The target is ferredoxin from Paramagnetospirillum magneticum.

Target sequence: MFGRAASTITRIDPYRVRDYQGKGPDSSGPPTRRYVNRGRTEMPLSDTIEACELAHRACTESVIHGMQQGGPSAEWELIQLLLDCADINETAADFMLRSSRLHHLTCQVAAEVSDKCASACEKLSKEDVRLKECAEACRRAATACRKTVKN

Starting binder: MSIEEFLRRARELERRMRNVDDPDEDVEELAAEIKELISELAPSGVPNDEEERQARREIKELLKLFFRLQYRRRRRRR

Predicted complex (target, then binder):
């Protein structure tokens, strides 16, 4: 159906490379179908936004989880840090979503707070898989934010 | 606990916290009531995404009001 448009692909067109018209792929899976998703451009910040959004959710859920567990997981010091981490990661994601030129500032704070939050969660993670997962989400967000700040 | 009952009880605690003129309000007891309420939210049985987001927003608001009350209480004792 789209044959006419596809024939415009020549030597300098990424389409030509994407075509991969190998002479014998028996798996006629439509590799160009994934290529058709080209309109989907990976923004440099998209991974960082997703990491921040995940850390935001993980920290908020860990507040609830910690209150349900009690003991060290419900201490106000941990709860406050989880709230700080949730707030800054949501803010950092929002700045990046709007293409704010100030997103480097929020990412810098998010990276530092996320590392502190991860460290606190790790202290309790041997017996609490939810806090282990929260720490991992926070570490990913911190790493992604640090990469973003370098720009 | 249903999300409706959780929200009703949370809003009652928020109302109590907004009446900061009560010198007998025990901040430590209020903290315990807040923790108990949050702990009673059903941990199993995943609510739909919208109800989950609503509960999370309410929890953040409840805790914000608690910290604000705690801050005002320290100033009023002067």
């Amino acid at each position: 159906m789209f044959g006419r448009a596809a024939s415009t692909i020549t030597r300098i067109d990424p389409y030509r490379v994407r075509d991969y018209q190998g002479k014998g792929p028996d798996s006629s899976g439509p590799p160009t179908r994934r290529y058709v998703n080209r309109g989907r451009t990976e923004m440099p910040l998209s991974d960082t936004i997703e990491a921040c959004e995940l850390a935001h959710r993980a920290c908020t859920e860990s507040v609830i989880h910690g209150m349900q567990q009690g003991g060290p997981s419900a201490e106000w010091e941990l709860i406050q840090l989880l709230l700080d981490c949730a707030d800054i990661n949501e803010t950092a994601a929002d700045f990046m979503l709007r293409s704010s030129r100030l997103h480097h500032l929020t990412c810098q704070v998010a990276a530092e707070v996320s590392d502190k939050c991860a460290s606190a969660c790790e202290k309790l993670s041997k017996e609490d898989v939810r806090l282990k997962e929260c720490a991992e989400a926070c570490r990913r967000a911190a790493t992604a934010c640090r990469k973003t700040v370098k720009n | 606990m249903s999300i409706e009952e959780f929200l009703r009880r949370a809003r009652e605690l928020e109302r109590r916290m907004r009446n900061v003129d009560d010198p007998d309000e025990d901040v430590e007891e209020l903290a315990a009531e807040i923790k108990e309420l949050i702990s009673e939210l059903a941990p199993s049985g995943v609510p739909n995404d919208e109800e989950e987001r609503q509960a999370r927003r309410e929890i953040k608001e409840l805790l914000k009001l608690f910290f604000r009350l705690q801050y005002r209480r320290r100033r009023r004792r002067r």

Every structure and binding outcome here is a computed prediction, and none comes from an assay.

## Mutant 1

Q: What happens to the starting binder with proline in place of Ala42 and leucine in place of Phe67?

A: A predicted gain. The binder shifts, and loop residue Pro42 makes a backbone hydrogen bond to target Gln68, where alanine had no steady contact. On the third helix, Leu67 keeps phenylalanine's packing against target Trp76 and Gln80 but lets go of Leu83. Binder Ser44 also gains a backbone hydrogen bond to target Arg130. Proline may steady the loop, though either substitution could be responsible. Both carry forward into the running best.

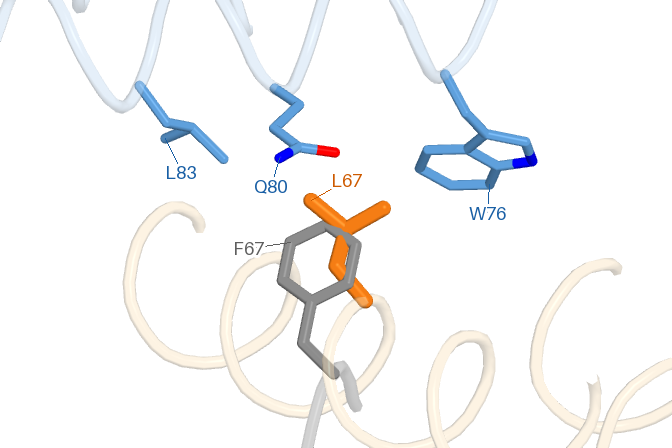
Leucine in place of Phe67 near target Trp76, Gln80 and Leu83, with the old side chain gray, the new one orange and target residues blue. Throughout, dashed lines are the polar contacts of just the one model drawn; the description keeps to bonds found in a majority of the models.

## Mutant 2

Q: How does the running best fare with valine in place of Ile38 and glutamate in place of Arg56?

A: The pair brings a predicted gain. On the second helix, Val38 retains the contact with target Met67 and the backbone hydrogen bond to Gln68, and now packs against Gln68 too. Glu56, on the third helix, gives up arginine's salt bridge to target Glu61 but still touches Ile64. Binder Leu41 and Ser44 settle against target Ile64 and Glu61, respectively, so smaller side chains may let the loop approach. Both substitutions are kept.

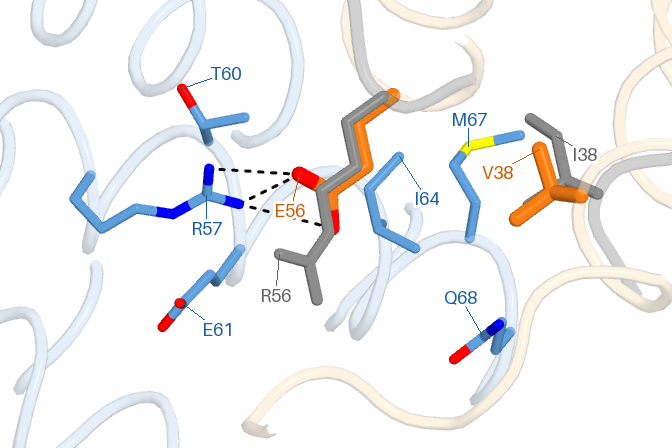
Valine in place of Ile38 and glutamate in place of Arg56, with target Arg57, Glu61, Ile64, Met67 and Gln68.

## Mutant 3

Q: What about lysine in place of Arg11 and histidine in place of Ile59?

A: A large predicted loss, with no reliable placement of the binder. Arg11, on the first helix, only grazed target Met1, whereas Ile59 packed against target Ile64. A polar ring at that hydrophobic contact is the likelier culprit. The running best stands.

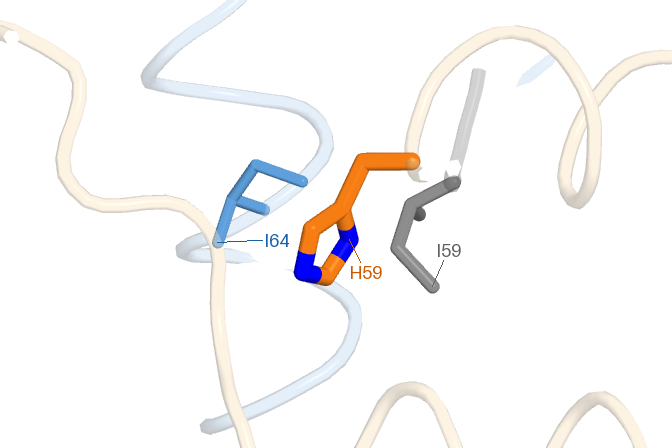
Histidine in place of Ile59 beside target Ile64, overlaid on the earlier pose.

## Mutant 4

Q: And phenylalanine in place of Glu14, with glycine in place of Arg53?

A: The predicted loss is large, and both are dropped. Neither position touches the target steadily, before or after, so contacts do not explain it. Glycine may weaken the third helix, or phenylalanine may disturb the first.

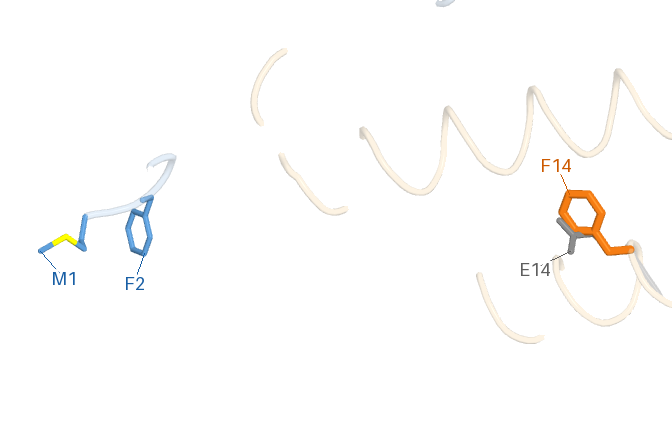
Phenylalanine in place of Glu14, with target Met1 and Phe2.

## Mutant 5

Q: What follows from proline in place of Lys60 and tyrosine in place of both Phe66 and Leu67?

A: A large predicted loss rules these out. Lys60 hydrogen-bonded to target Thr60 and packed against it and Leu83; proline merely brushes them. As the binder shifts, Tyr66 loses phenylalanine's contact with target Trp76, and Tyr67 only skims Trp76, Gln80 and Leu83. Proline probably distorts the third helix, and the added hydroxyls may suit this hydrophobic patch poorly.

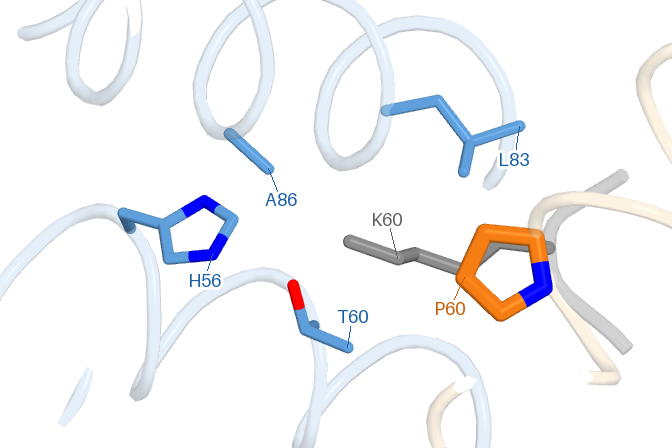
Proline in place of Lys60, with target His56, Thr60, Leu83 and Ala86.

## Mutant 6

Q: What does the loop make of threonine in place of Pro43 and isoleucine in place of Ser44?

A: Predicted binding is about level, so neither is adopted. Pro43 only grazed target Gln68, while Ser44 touched target Glu61 and bonded through its backbone to Arg130. In the shifted pose neither replacement holds a steady contact, suggesting that these contacts are dispensable.

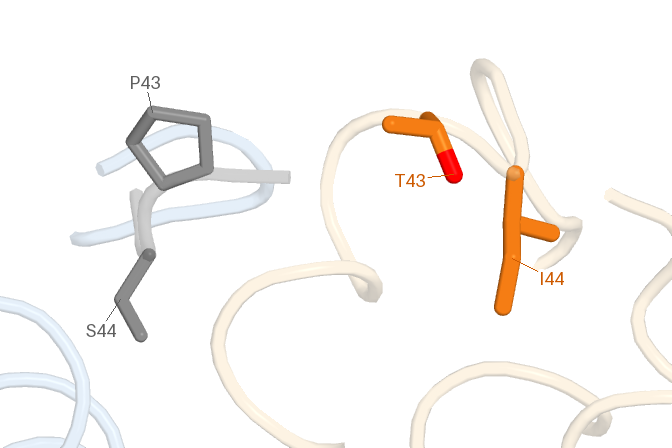
Threonine in place of Pro43 and isoleucine in place of Ser44, with the old binder overlaid on the new pose and no target residue close enough to draw.

## Mutant 7

Q: What if the binder has glutamate in place of Ser44 and arginine in place of Lys64?

A: This mutant takes a large predicted loss and is set aside. Glu44 loses serine's contacts, perhaps repelled by target Glu61. On the third helix, Lys64 packed against target Leu83 and formed a salt bridge with Asp87; arginine does neither, despite having the same charge. The binder shifts, and its Lys60 pairs with target Asp87 instead, evidently without making up the difference.

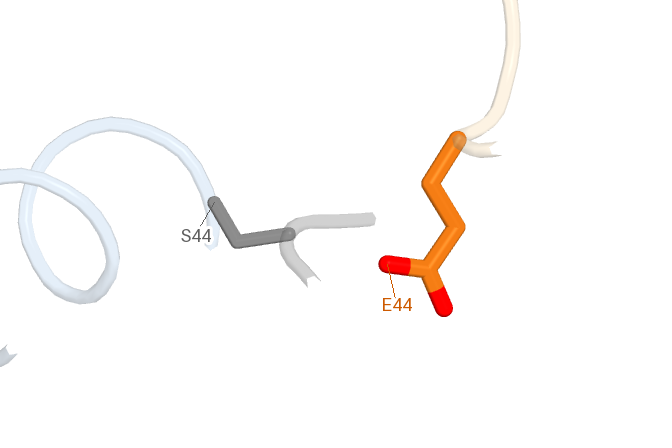
Glutamate in place of Ser44, with the old binder overlaid on the new pose and no target residue within drawing range.

## Mutant 8

Q: How about lysine in place of Leu7 and aspartate in place of Glu58?

A: The prediction hardly changes, although the pose moves. These positions, on the first and third helices, make no steady target contact in either form, which may explain their tolerance. Neither substitution is kept.

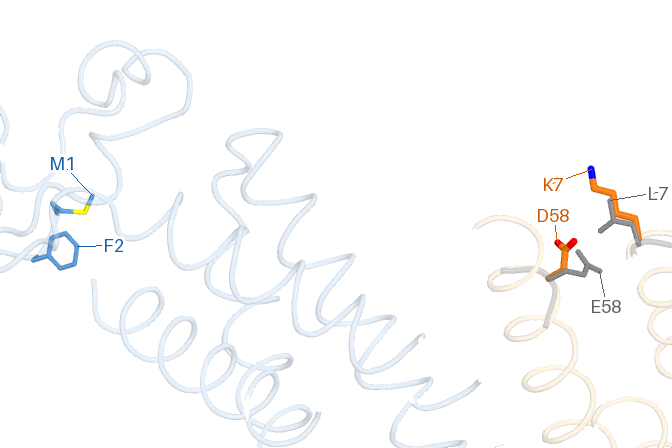
Lysine in place of Leu7 and aspartate in place of Glu58, with target Met1 and Phe2.

## Mutant 9

Q: What comes of phenylalanine in place of Glu14, tyrosine in place of Val38 and methionine in place of Pro43?

A: A large predicted loss, and all are discarded. Tyr38 still touches target Met67 but loses valine's packing and backbone bond to Gln68. In the shifted pose, Met43 makes its own backbone bond to target Gln68. Tyrosine may be too bulky here, but Phe14, again without steady contact, was also in mutant 4 and could share the blame.

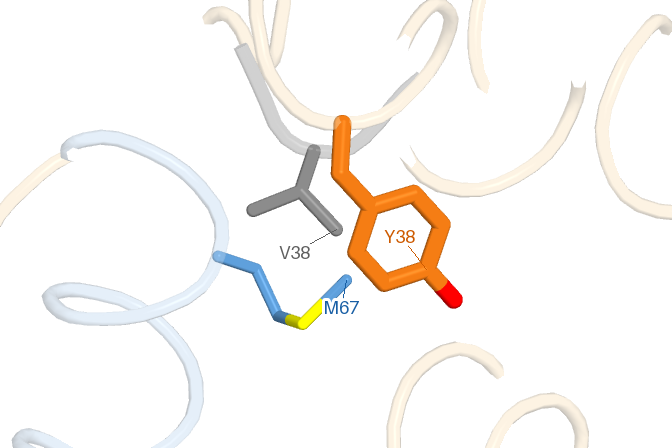
Tyrosine in place of Val38 near target Met67, with the old binder overlaid on the new pose.

## Mutant 10

Q: How does the third helix take serine in place of Glu56, methionine in place of Leu63 and tyrosine in place of Lys64?

A: The result is a large predicted loss, and the docking becomes uncertain. Glu56 had touched target Ile64, Leu63 had packed against target Met67 and Trp76, and Lys64 had paired with target Asp87. Tyrosine cannot form that salt bridge, but any of these substitutions could matter. None is retained.

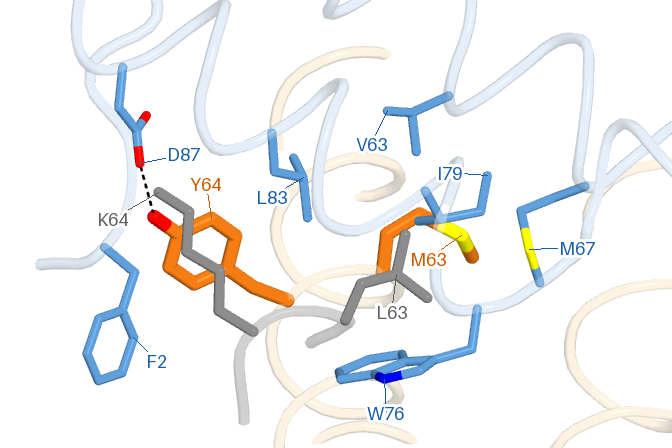
Methionine in place of Leu63 and tyrosine in place of Lys64, with target Met67, Trp76, Leu83 and Asp87.

## Mutant 11

Q: And leucine in place of Arg11, with glutamine in place of Ser44?

A: Neither a predicted gain nor a loss, so the running best stays. Leu11 has no steady contact. Gln44 trades serine's contacts for packing against target Ile64, which binder Leu41 releases. Position 44 seems to accept varied uncharged residues, and the tolerance at 11 points further toward histidine as the trouble in mutant 3.

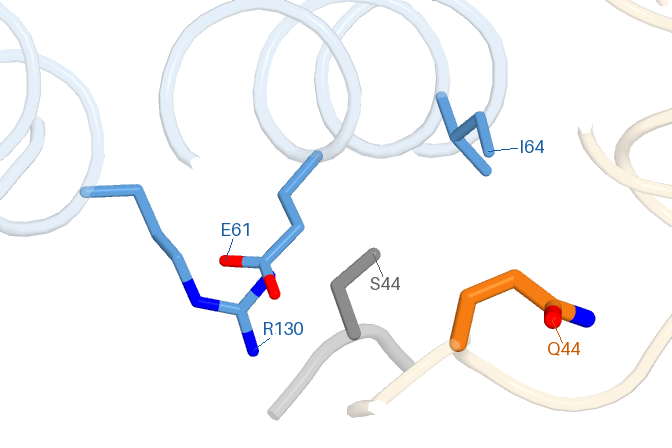
Glutamine in place of Ser44, with target Glu61, Ile64 and Arg130.

## Mutant 12

Q: What is the effect of alanine in place of Val20, glutamate in place of Gln54 and leucine in place of Gln70?

A: Together they give a predicted gain and join the running best. Loop position 20 and helix position 54 make no steady target contact either way. Further along the third helix, Gln70 only brushed target Trp76, whereas leucine packs against it. Covering that ring with a hydrophobic side chain is the plausible cause, though it is not tested alone. Binder Ser44 also reaches target His65.

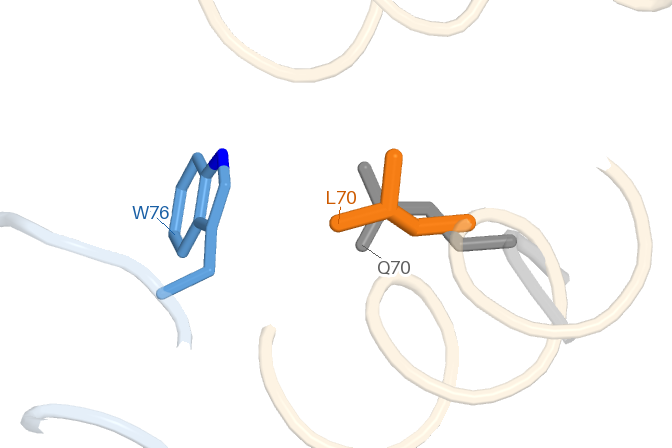
Leucine in place of Gln70 beside target Trp76.

## Mutant 13

Q: What happens with glutamine in place of Val38, glutamate in place of Pro43 and threonine in place of Glu56?

A: A large predicted loss leaves no trustworthy binding geometry, and none is kept. Glutamine brings a polar group where valine lay against target Met67 and Gln68. Threonine cannot make the salt bridge that Glu56 forms with target Arg57 in the current running best. Either could hurt, as could the new charge at 43.

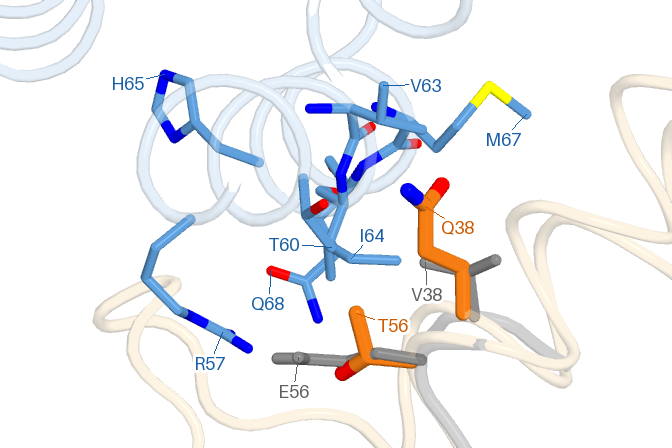
Glutamine in place of Val38 and threonine in place of Glu56, overlaid on the earlier pose near target Arg57, Ile64, Met67 and Gln68.

## Mutant 14

Q: What about alanine in place of Gly45 and tryptophan in place of Phe66?

A: Both are rejected after a large predicted loss. Trp66 packs against target Trp76, as phenylalanine did. Ala45 loses glycine's faint contacts with target Glu61 and Arg130, while binder Pro42 and Ser44 release target Gln68 and Glu61. The loop may need glycine's flexibility, or the larger ring may nudge the binder aside.

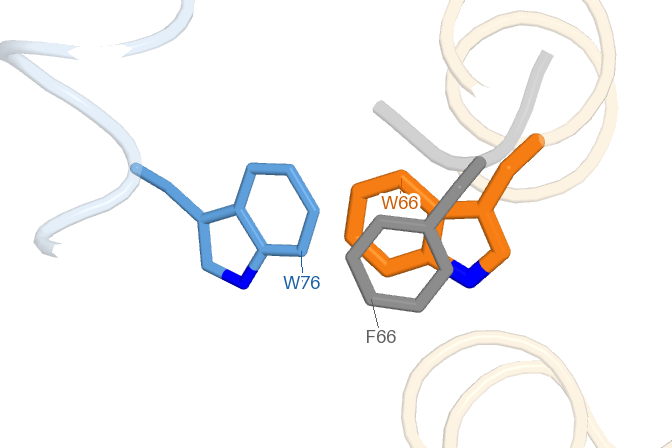
Tryptophan in place of Phe66 beside target Trp76.

## Mutant 15

Q: How does the binder fare with arginine in place of Pro43 and lysine in place of Arg53?

A: Predicted binding holds about steady, and neither is taken up. Arg43 forms a salt bridge with target Glu61, and Lys53 no longer sits near the like charge of target Arg57. However, binder Leu41 and Pro42 lose their backbone bonds to target Gln68, which may cancel the benefit.

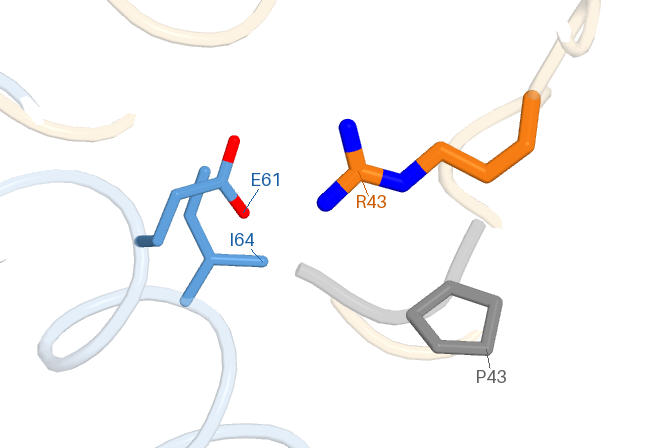
Arginine in place of Pro43 near target Glu61 and Ile64, with the old binder overlaid on the new pose.

## Mutant 16

Q: What follows from aspartate in place of Glu56 and histidine in place of Arg74?

A: A large predicted loss, with no dependable docking, leaves the running best as it is. Arg74, late in the third helix, only grazed target Trp76. Aspartate keeps glutamate's charge but is shorter and less suited to helices, so it may fail to span target Arg57 and Ile64.

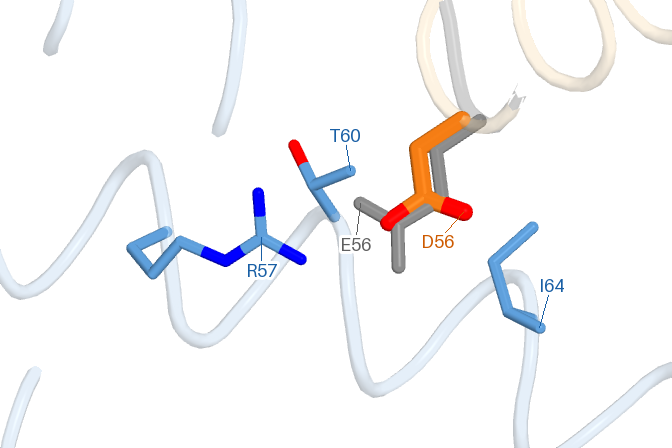
Aspartate in place of Glu56, overlaid on the earlier pose near target Arg57, Thr60 and Ile64.

## Mutant 17

Q: And leucine in place of Ile59, with lysine in place of Arg74?

A: There is little predicted change, and neither carries forward. The pose shifts, but Leu59 packs against target Ile64 just as isoleucine did, consistent with a need for aliphatic character here. Lys74 loses the faint touch on target Trp76 at no apparent cost.

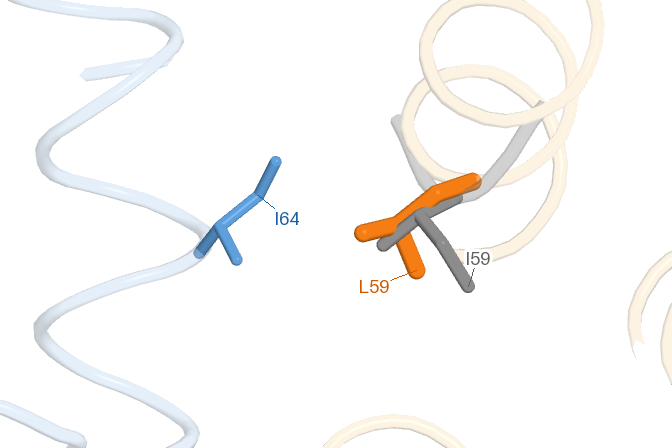
Leucine in place of Ile59 beside target Ile64.

## Mutant 18

Q: What happens with arginine in place of Glu56 and phenylalanine in place of Leu67, both starting residues?

A: The reversal brings a large predicted loss and is not kept. Arg56 swaps the salt bridge with target Arg57 for one with Glu61 and adds packing against Thr60 and Glu61. Phe67 extends its reach to target Ile79 and Leu83. Yet binder Val38 loses its packing on target Gln68, and Ser44 releases target Glu61. The bulkier pair may prop the second helix and loop away from the target.

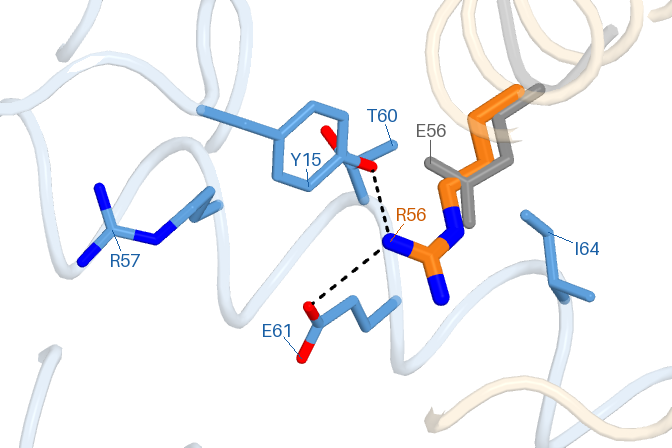
Arginine in place of Glu56, with target Arg57, Thr60, Glu61 and Ile64.

## What the target wants

The best design is mutant 12, a large predicted gain over the start, with a confidently modelled interface. It carries Ala20, Val38, Pro42, Glu54, Glu56, Leu67 and Leu70.

Final binder: MSIEEFLRRARELERRMRNADDPDEDVEELAAEIKELVSELPPSGVPNDEEEREAEREIKELLKLFLRLLYRRRRRRR

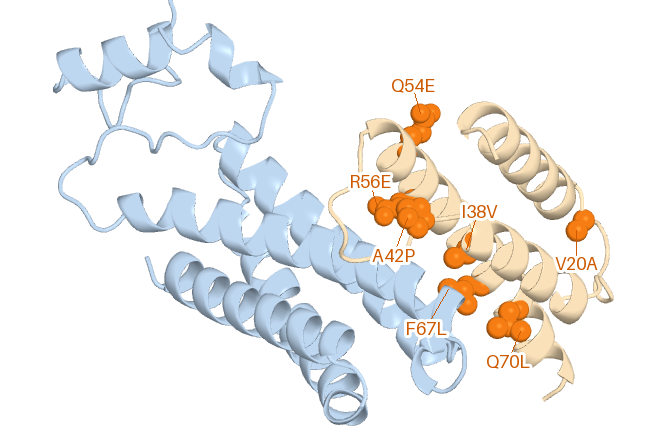
The final complex, with the target pale blue, the binder pale orange and side chains that differ from the start as orange spheres.

The predictions favor hydrophobic cover for target Trp76, supplied by binder Ala31, Leu63, Phe66, Leu67 and Leu70. They favor isoleucine or leucine at binder position 59 against target Ile64, and a compact valine at 38 against target Met67 and Gln68. Binder Val38, Leu41 and Pro42 offer backbone hydrogen bonds to target Gln68, while loop positions 43 and 44 allow more variety.

Around this core, the favored binder residues are Glu56, reaching target Arg57 and Ile64; Lys60, meeting target Thr60 and Leu83; and Lys64, pairing with target Asp87.

Since substitutions always came in groups, the cautions are inferences. The predictions argue against bulky or polar side chains at binder positions 38 and 67, histidine at 59, larger rings at 66, and replacing Glu56 or Lys64, even with the same charge. They also disfavor phenylalanine at 14, glutamate at 44, losing Gly45, and proline or glycine within the third helix.